Engineer: What surface does this minibinder cover on the cell wall-binding repeat-containing protein from Citroniella saccharovorans?

The target sequence is MAGEDRFETAVKIAKEKFAGRESIFLANGHVFADALVISPVAGLLDMPILLTNADTAPKSLTEYIEEENIKAITAVGGQRMVSDKVLEELTK

The starting binder is MNLRTYDKNGKSKELQKEIEKLFAIPSEIMKEIAEENGSDDEEVFENMSPEELADAFIKHFSKKAENDPDYKKLYEVAPDEVEILKEIYG

In silico complex, binder last:
Amino acid sequence: MAGEDRFETAVKIAKEKFAGRESIFLANGHVFADALVISPVAGLLDMPILLTNADTAPKSLTEYIEEENIKAITAVGGQRMVSDKVLEELTK
Amino acid sequence: MNLRTYDKNGKSKELQKEIEKLFAIPSEIMKEIAEENGSDDEEVFENMSPEELADAFIKHFSKKAENDPDYKKLYEVAPDEVEILKEIYG
Repeated sequence: MAGEDRFETAVKIAKEKFAGRESIFLANGHVFADALVISPVAGLLDMPILLTNADTAPKSLTEYIEEENIKAITAVGGQRMVSDKVLEELTK
Repeated sequence: MNLRTYDKNGKSKELQKEIEKLFAIPSEIMKEIAEENGSDDEEVFENMSPEELADAFIKHFSKKAENDPDYKKLYEVAPDEVEILKEIYG
């Protein structure tokens, strides 16, 4: 169920539990440590964590951002984990 | 560990400040785990499974939360959030 695609799984959780949120966290889908470190903050602030590749945003993520009209993204990790290119593309 | 906030309207500055303040807490825990594993470098985490890193994170968090209300506040939500992440990355 949750193991088909972790990027899609993160989107499903965001849609199910965080409908109407305008701000998200974004972490590299292959670097567990970055998502782990932000997770208590995300839980306290009631914000979803979405996942990406370093230089390429998955289609499920780009569709989610457009569908939910996300206004702000906070990337966790450095440029190698979530590039400025991806962040700029997602926030156009 | 770095945070970069991109917003379309520049209206998230207060939220960004709150995030940065809160983020310092789990960041310190990650530093302790890295030091325990012989490194100041976040690359050490690449050699730990999600299960191993999550268990270490909760263990260190739990210990600090015993007498520190700032850690306790975040620790109250951390186990449930961490379990979700383990399923996503596992």

Analyst: It covers a largely hydrophobic helical stretch of the target, Phe32 to Leu45, and the edge of a strand around Ile73 to Val76. The binder lays helices over the first and pairs its own strand with the second. All structures and binding effects here are computed, not measured.

Engineer: Is it correct to say that Leu3→Gly + Leu53→Ile + Ala78→Gly + Tyr89→Glu outperforms the starting design?

Analyst: No, it is predicted to underperform badly, and no reliable pose emerges. Tyr89, ending the binder's fourth helix, normally nestles among target Val31, Phe32, Ala35 and Leu51, where a charge probably fits poorly. The glycines also remove side chains facing target Val76 and Pro40, so blame is shared. The start remains the template, the best design so far.

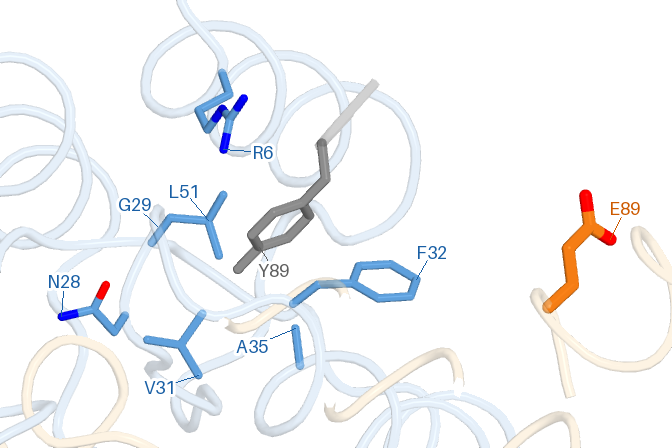
Tyr89→Glu overlaid on the earlier pose near target Val31, Phe32 and Leu51, with the old side chain gray, the new orange and the target blue. Here and below, any dashes link polar atoms that lie close in one sampled model; the text counts only contacts that most of the models share.

Engineer: Does Thr5→Leu + Tyr6→Lys make a better binder?

Analyst: Yes, by prediction, and it becomes the template. On the binder's strand, Lys6 keeps its backbone pairing with target Ile73 and trades a hydrogen bond to Asp84 for a salt bridge with Glu88. Leu5 loses threonine's hydrogen bond to target Thr74, so the charge pair seems the likelier benefit.

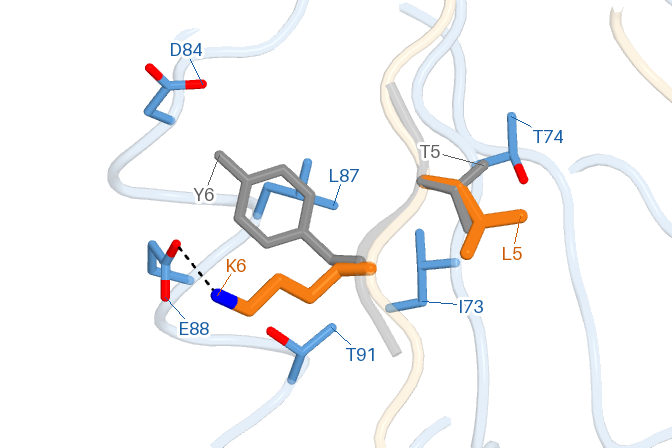
Thr5→Leu + Tyr6→Lys beside target Thr74, Asp84 and Glu88.

Engineer: Would Ser27→Ala + Val82→Ile help or hurt?

Analyst: Neither, the predictions say, so the template stays. Position 27, in the first helix, still just grazes target Val37, and 82, in the fourth, still rests on target Leu36.

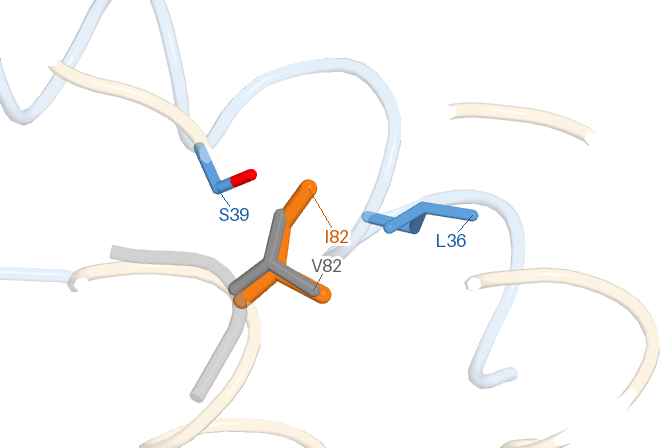
Val82→Ile near target Leu36 and Ser39.

Engineer: In what direction, if any, would Asn2→His + Glu18→Arg + Phe23→Ala move binding?

Analyst: Predicted binding stays put, as does the template. His2 keeps the backbone bond to target Gly77, and Arg18 still touches target Leu45. Ala23 gives up most of the first helix's contact with target Ile38, suggesting the ring is dispensable.

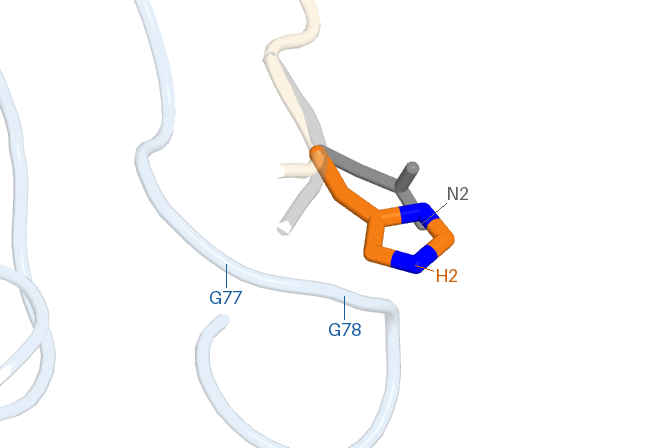
Asn2→His beside target Gly77 and Gly78.

Engineer: Is Leu53→Lys + Phe57→Asp + Leu85→Tyr + Gly90→Ala expected to increase affinity?

Analyst: No, a large decrease is expected. Third-helix positions 53 and 57 lose their hold on target Phe32, Leu36 and Pro40, plausibly because charges suit that greasy patch poorly. Tyr85 shifts from target Ala35 and Ser39 to Ile49, while Ala90 makes no lasting contact.

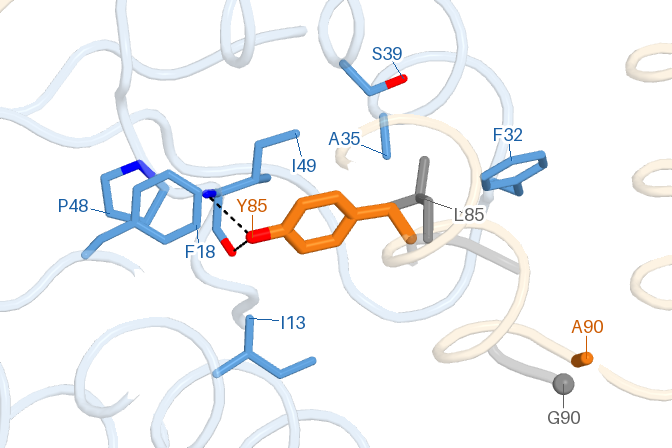
Leu85→Tyr + Gly90→Ala near target Ala35, Ser39 and Ile49.

Engineer: Does the Pro26→Phe + Gly90→Phe mutant outperform the template?

Analyst: No, it is predicted to fall far behind. Phe26, in the first helix, adds target Pro40 to its contacts, and terminal Phe90 reaches target Phe32. But binder Leu22 loses target Leu44 and Leu45, so the bulk may displace the helix.

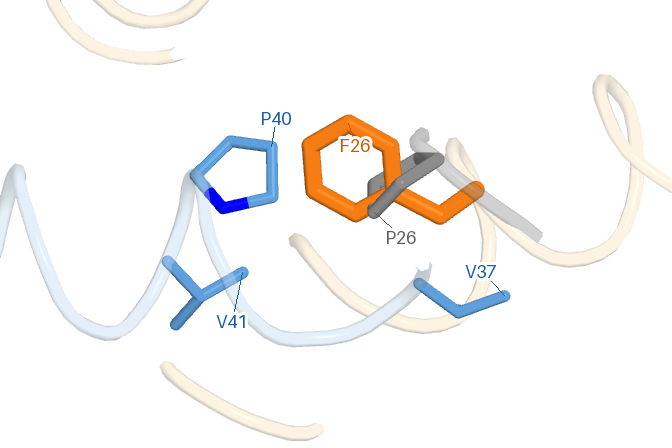
Pro26→Phe against target Val37, Pro40 and Val41.

Engineer: Does Glu18→Arg + Pro26→Ser + Pro50→Lys make a better binder?

Analyst: Yes, in the predictions, and this is the new template. Ser26 hydrogen-bonds to the backbone of target Val37, which proline cannot do. Arg18 and Lys50 keep the old contacts with target Leu45 and Phe32. The serine is a plausible cause, though it isn't tested alone.

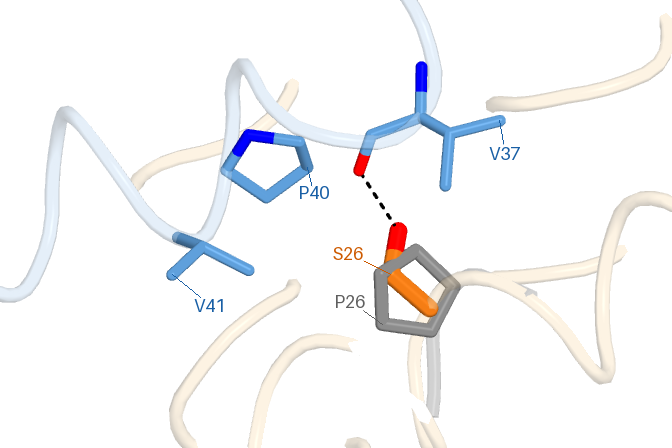
Pro26→Ser beside target Val37, Pro40 and Val41.

Engineer: Would Lys6→Arg + Asp7→Thr + Phe23→Ala + Glu81→Ser help or hurt?

Analyst: It is predicted to help, and all four carry forward. Arg6 keeps the salt bridge to target Glu88 and also packs against it. Ser81, in the fourth helix, gains a hydrogen bond to the backbone of target Ser39. Thr7 stays on target Ala72, and Ala23 again sheds packing. Removing two acids may also suit this acidic target.

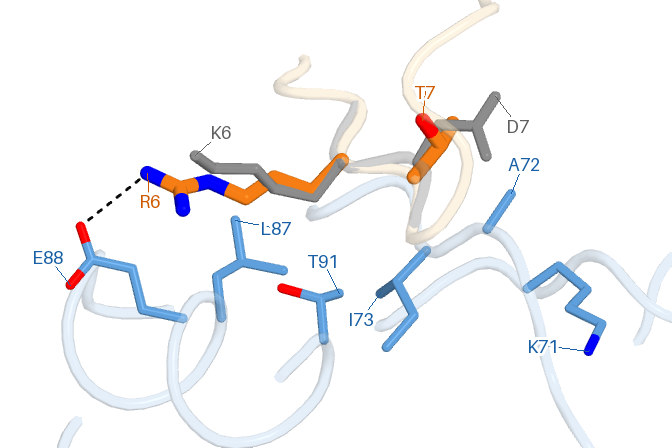
Lys6→Arg + Asp7→Thr near target Ala72, Ile73 and Glu88.

Engineer: Which way would Lys8→Val + Val44→Ile + Ala54→Ser move binding?

Analyst: Neither way, by prediction, so nothing is kept. Position 8, just past the binder's strand, switches its backbone pairing from target Lys71 to Ile73, suggesting the strand slides. Ile44 stays off the interface, and Ser54 only brushes target Phe32.

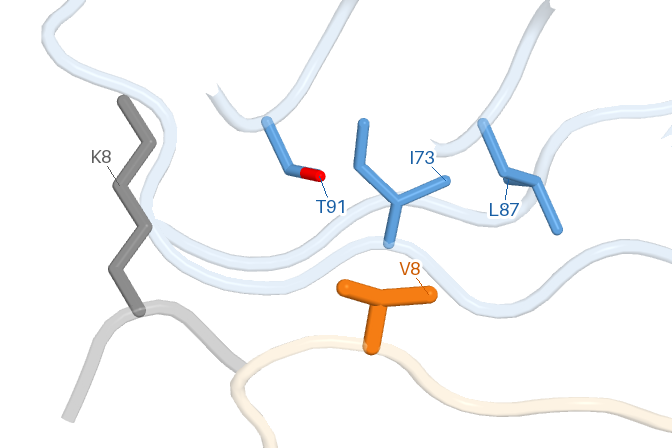
Lys8→Val near target Ile73, Leu87 and Thr91, with the old binder overlaid on the new pose.

Engineer: Is Asn2→Leu + Lys8→Leu + Leu22→Ile expected to raise affinity?

Analyst: No, a steep drop is expected. Leu8 pairs with target Ile73 and Leu2 leaves target Gly77, but the previous mutant tolerates a similar shift. That casts suspicion on Ile22 in the first helix, which loses target Leu45.

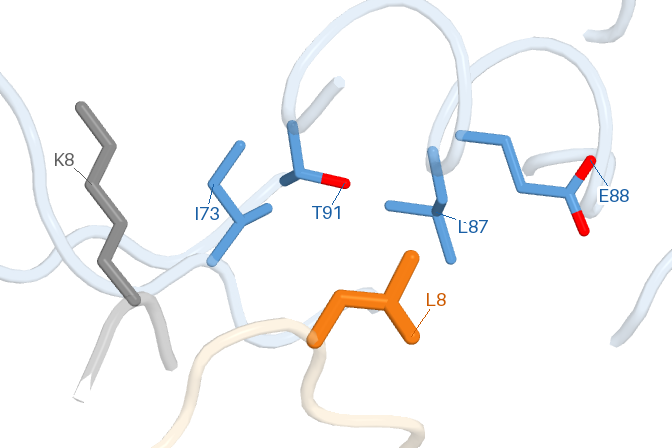
Lys8→Leu near target Ile73, Leu87 and Thr91, with the old binder overlaid on the new pose.

Engineer: Is it correct that Arg4→Gly + Lys8→Val + Leu85→Val beats the template?

Analyst: No, predicted performance is on par, and the template stands. Gly4 forfeits the salt bridge to target Asp84 and several hydrogen bonds, and Val8 again pairs with target Ile73. New packing of binder Leu3 on target Val37 may compensate. Val85 loses target Leu36 but keeps Phe32, Ala35 and Ser39.

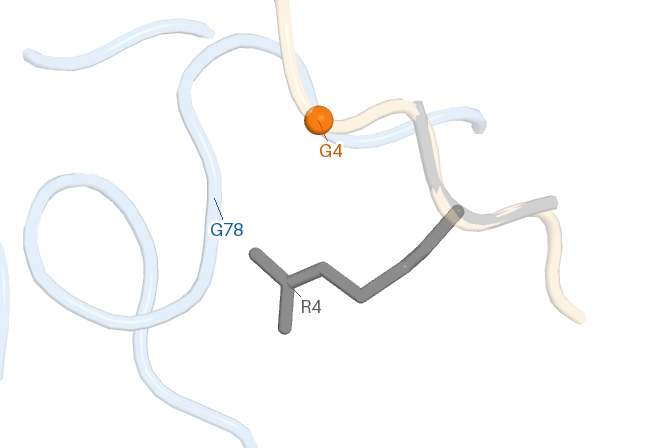
Arg4→Gly near target Gly78, with the old binder overlaid on the new pose.

Engineer: Does Leu22→Val + Leu85→Pro + Glu87→Gln improve the binder?

Analyst: No, it is predicted to be much worse. Val22, like isoleucine, misses target Leu45. Pro85 keeps leucine's contacts but may distort the fourth helix, and Gln87 still touches target Ile13.

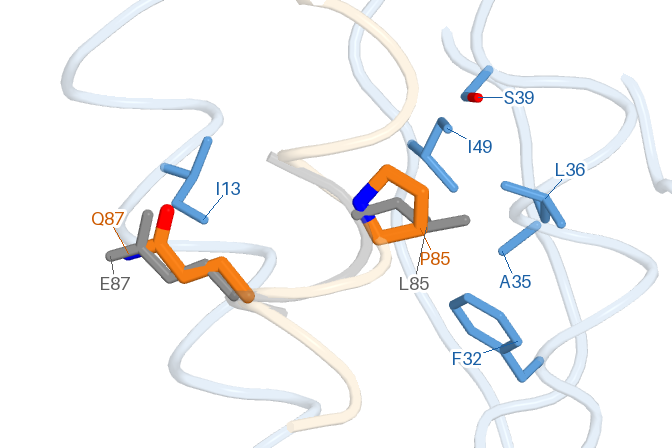
Leu85→Pro + Glu87→Gln near target Ile13, Phe32 and Leu36.

Engineer: Would Met30→Phe + Ala54→Val + Leu85→Arg help or hurt?

Analyst: It is predicted to hurt greatly. Phe30 and Val54, in the first and third helices, both gain target Leu36, while Arg85 leaves it and hydrogen-bonds to target Ser39. Crowding, or a charge among nonpolar groups, could outweigh the added contacts.

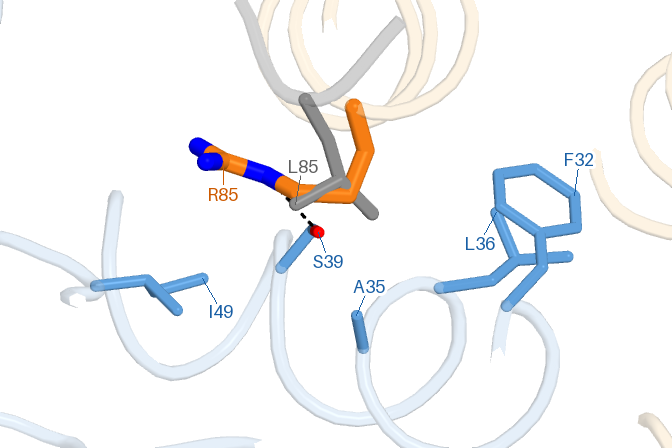
Leu85→Arg among target Phe32, Leu36, Ser39 and Ile49.

Engineer: Where would Arg6→Gln + Leu22→Met + Lys50→Phe take binding?

Analyst: Downward, in the predictions. Met22 and Phe50 keep their predecessors' partners, but neutral Gln6 loses the salt bridge to target Glu88. That supports a role for the positive charge without isolating it.

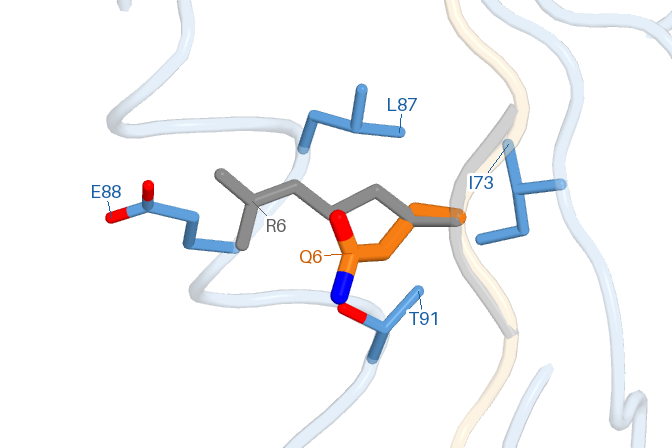
Arg6→Gln beside target Ile73, Glu88 and Thr91.

Engineer: Is Lys8→Ile + Lys50→Leu + Val82→Trp expected to increase affinity?

Analyst: No, a large loss is expected. Ile8 pairs with target Ile73, as the tolerated valine does, and Leu50 adds target Leu36. Trp82 hydrogen-bonds to that leucine's backbone and reaches target Pro40. It may be too bulky, but the contacts offer no clear explanation.

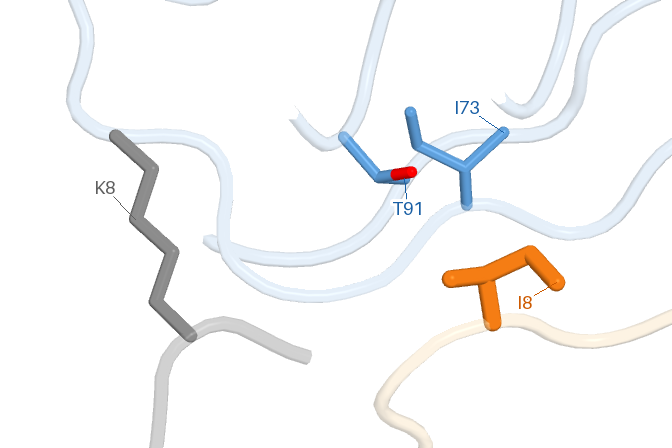
Lys8→Ile near target Ile73 and Thr91, with the old binder overlaid on the new pose.

Engineer: Does Arg4→Gln + Arg18→Tyr + Ile19→Glu outperform the template?

Analyst: No, it is predicted to do far worse. Gln4 loses the salt bridge to target Asp84, though the glycine mutant manages without it. Tyr18 moves from target Leu45 to Leu44. Glu19 abandons target Phe25 and Thr74, making this lost first-helix packing a likelier cause.

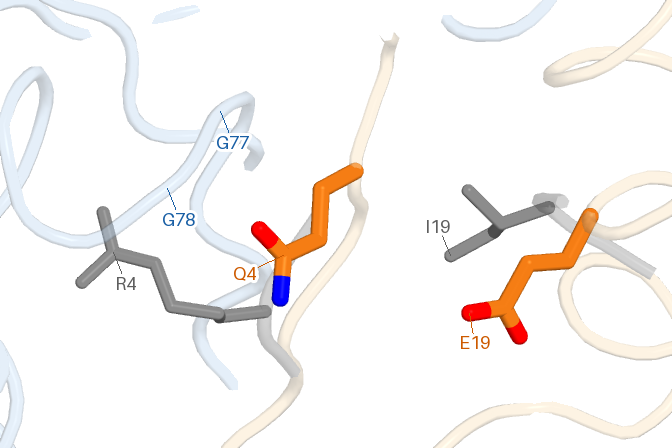
Arg4→Gln + Ile19→Glu with target Gly77 and Gly78, the old binder overlaid on the new pose.

Engineer: Does Leu22→Ile + Ser26→Leu + Phe57→Trp + Glu87→Ile make a better binder?

Analyst: No, a much worse one is predicted. Ile22 loses target Leu44 and Leu45, Leu26 cannot make serine's bond to target Val37, and Ile87 hardly reaches target Ile13. Trp57 gains a bond to the backbone of target Leu36, apparently too little to compensate.

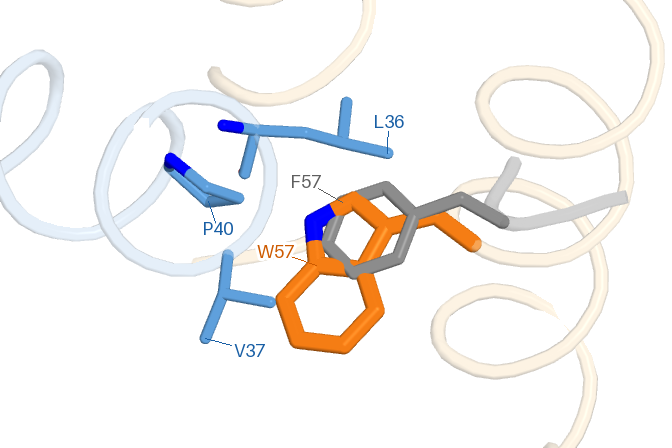
Phe57→Trp over target Leu36, Val37 and Pro40.

Engineer: Would Leu5→Phe + Ser26→Ala + Leu74→Thr + Ser81→Pro help or hurt?

Analyst: The prediction is that it hurts badly. Both serine hydrogen bonds, to target Val37 and Ser39, disappear. Thr74, in the binder's fourth helix, loses target Val41 and Leu44, and Phe5 moves from target Thr74 to Ala72. Any of these could contribute.

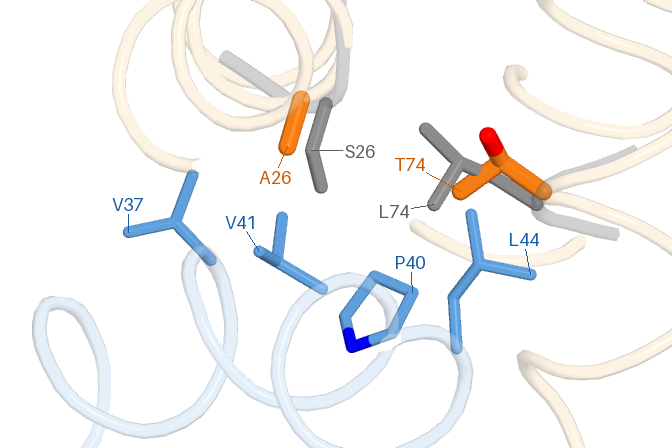
Leu74→Thr + Ser26→Ala near target Val37, Pro40, Val41 and Leu44.

Engineer: In what direction would Leu5→Ala + Ala23→Leu + Ser26→Pro move binding?

Analyst: Predicted binding goes down. Ala5 still touches target Thr74, and Leu23 restores packing on target Val37 and Ile38. Pro26, however, gives up the hydrogen bond to Val37, again suggesting that the serine matters.

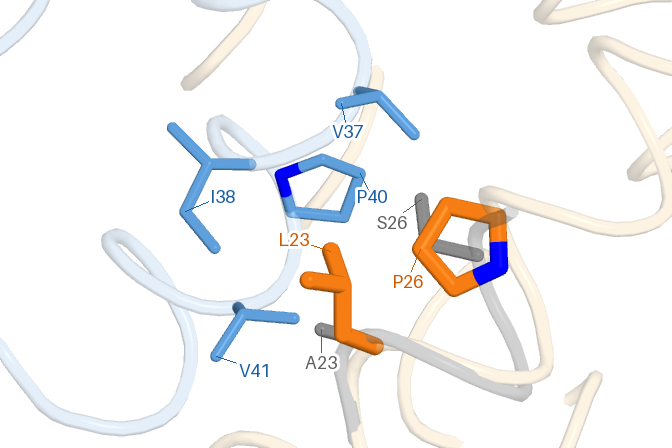
Ala23→Leu + Ser26→Pro against target Val37, Ile38 and Val41.

Engineer: Which design comes out best overall?

Analyst: The template carrying Thr5→Leu + Tyr6→Arg + Asp7→Thr + Glu18→Arg + Phe23→Ala + Pro26→Ser + Pro50→Lys + Glu81→Ser. It is predicted to bind far better than the start, with a confidently modelled interface.

Its sequence is MNLRLRTKNGKSKELQKRIEKLAAISSEIMKEIAEENGSDDEEVFENMSKEELADAFIKHFSKKAENDPDYKKLYEVAPDSVEILKEIYG

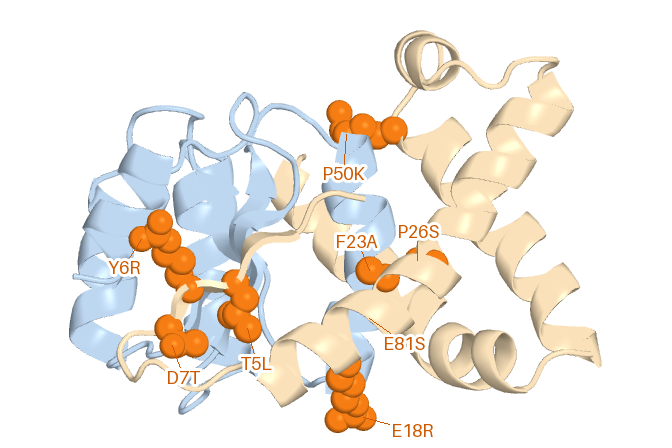
The final complex, with the target pale blue, the binder pale orange and side chains that differ from the start as orange spheres.

Engineer: So what does this target want from a binder?

Analyst: The predictions favor a strand paired with the target's edge, with arginine or lysine at binder position 6 facing target Glu88. They favor serines at 26 and 81, bonding to the backbone of target Val37 and Ser39. The hydrophobic face appears to need binder Ile19, Leu22, Leu53, Phe57, Leu74 and Tyr89, plus leucine or valine at 85. Binder positions 4, 8 and 23 allow some change.

The predictions disfavor charges at binder positions 19, 53, 57, 85 and 89, isoleucine or valine at 22, proline at 81 or 85, and large side chains at 26 or 82. Since every mutant combines replacements, each preference remains an inference.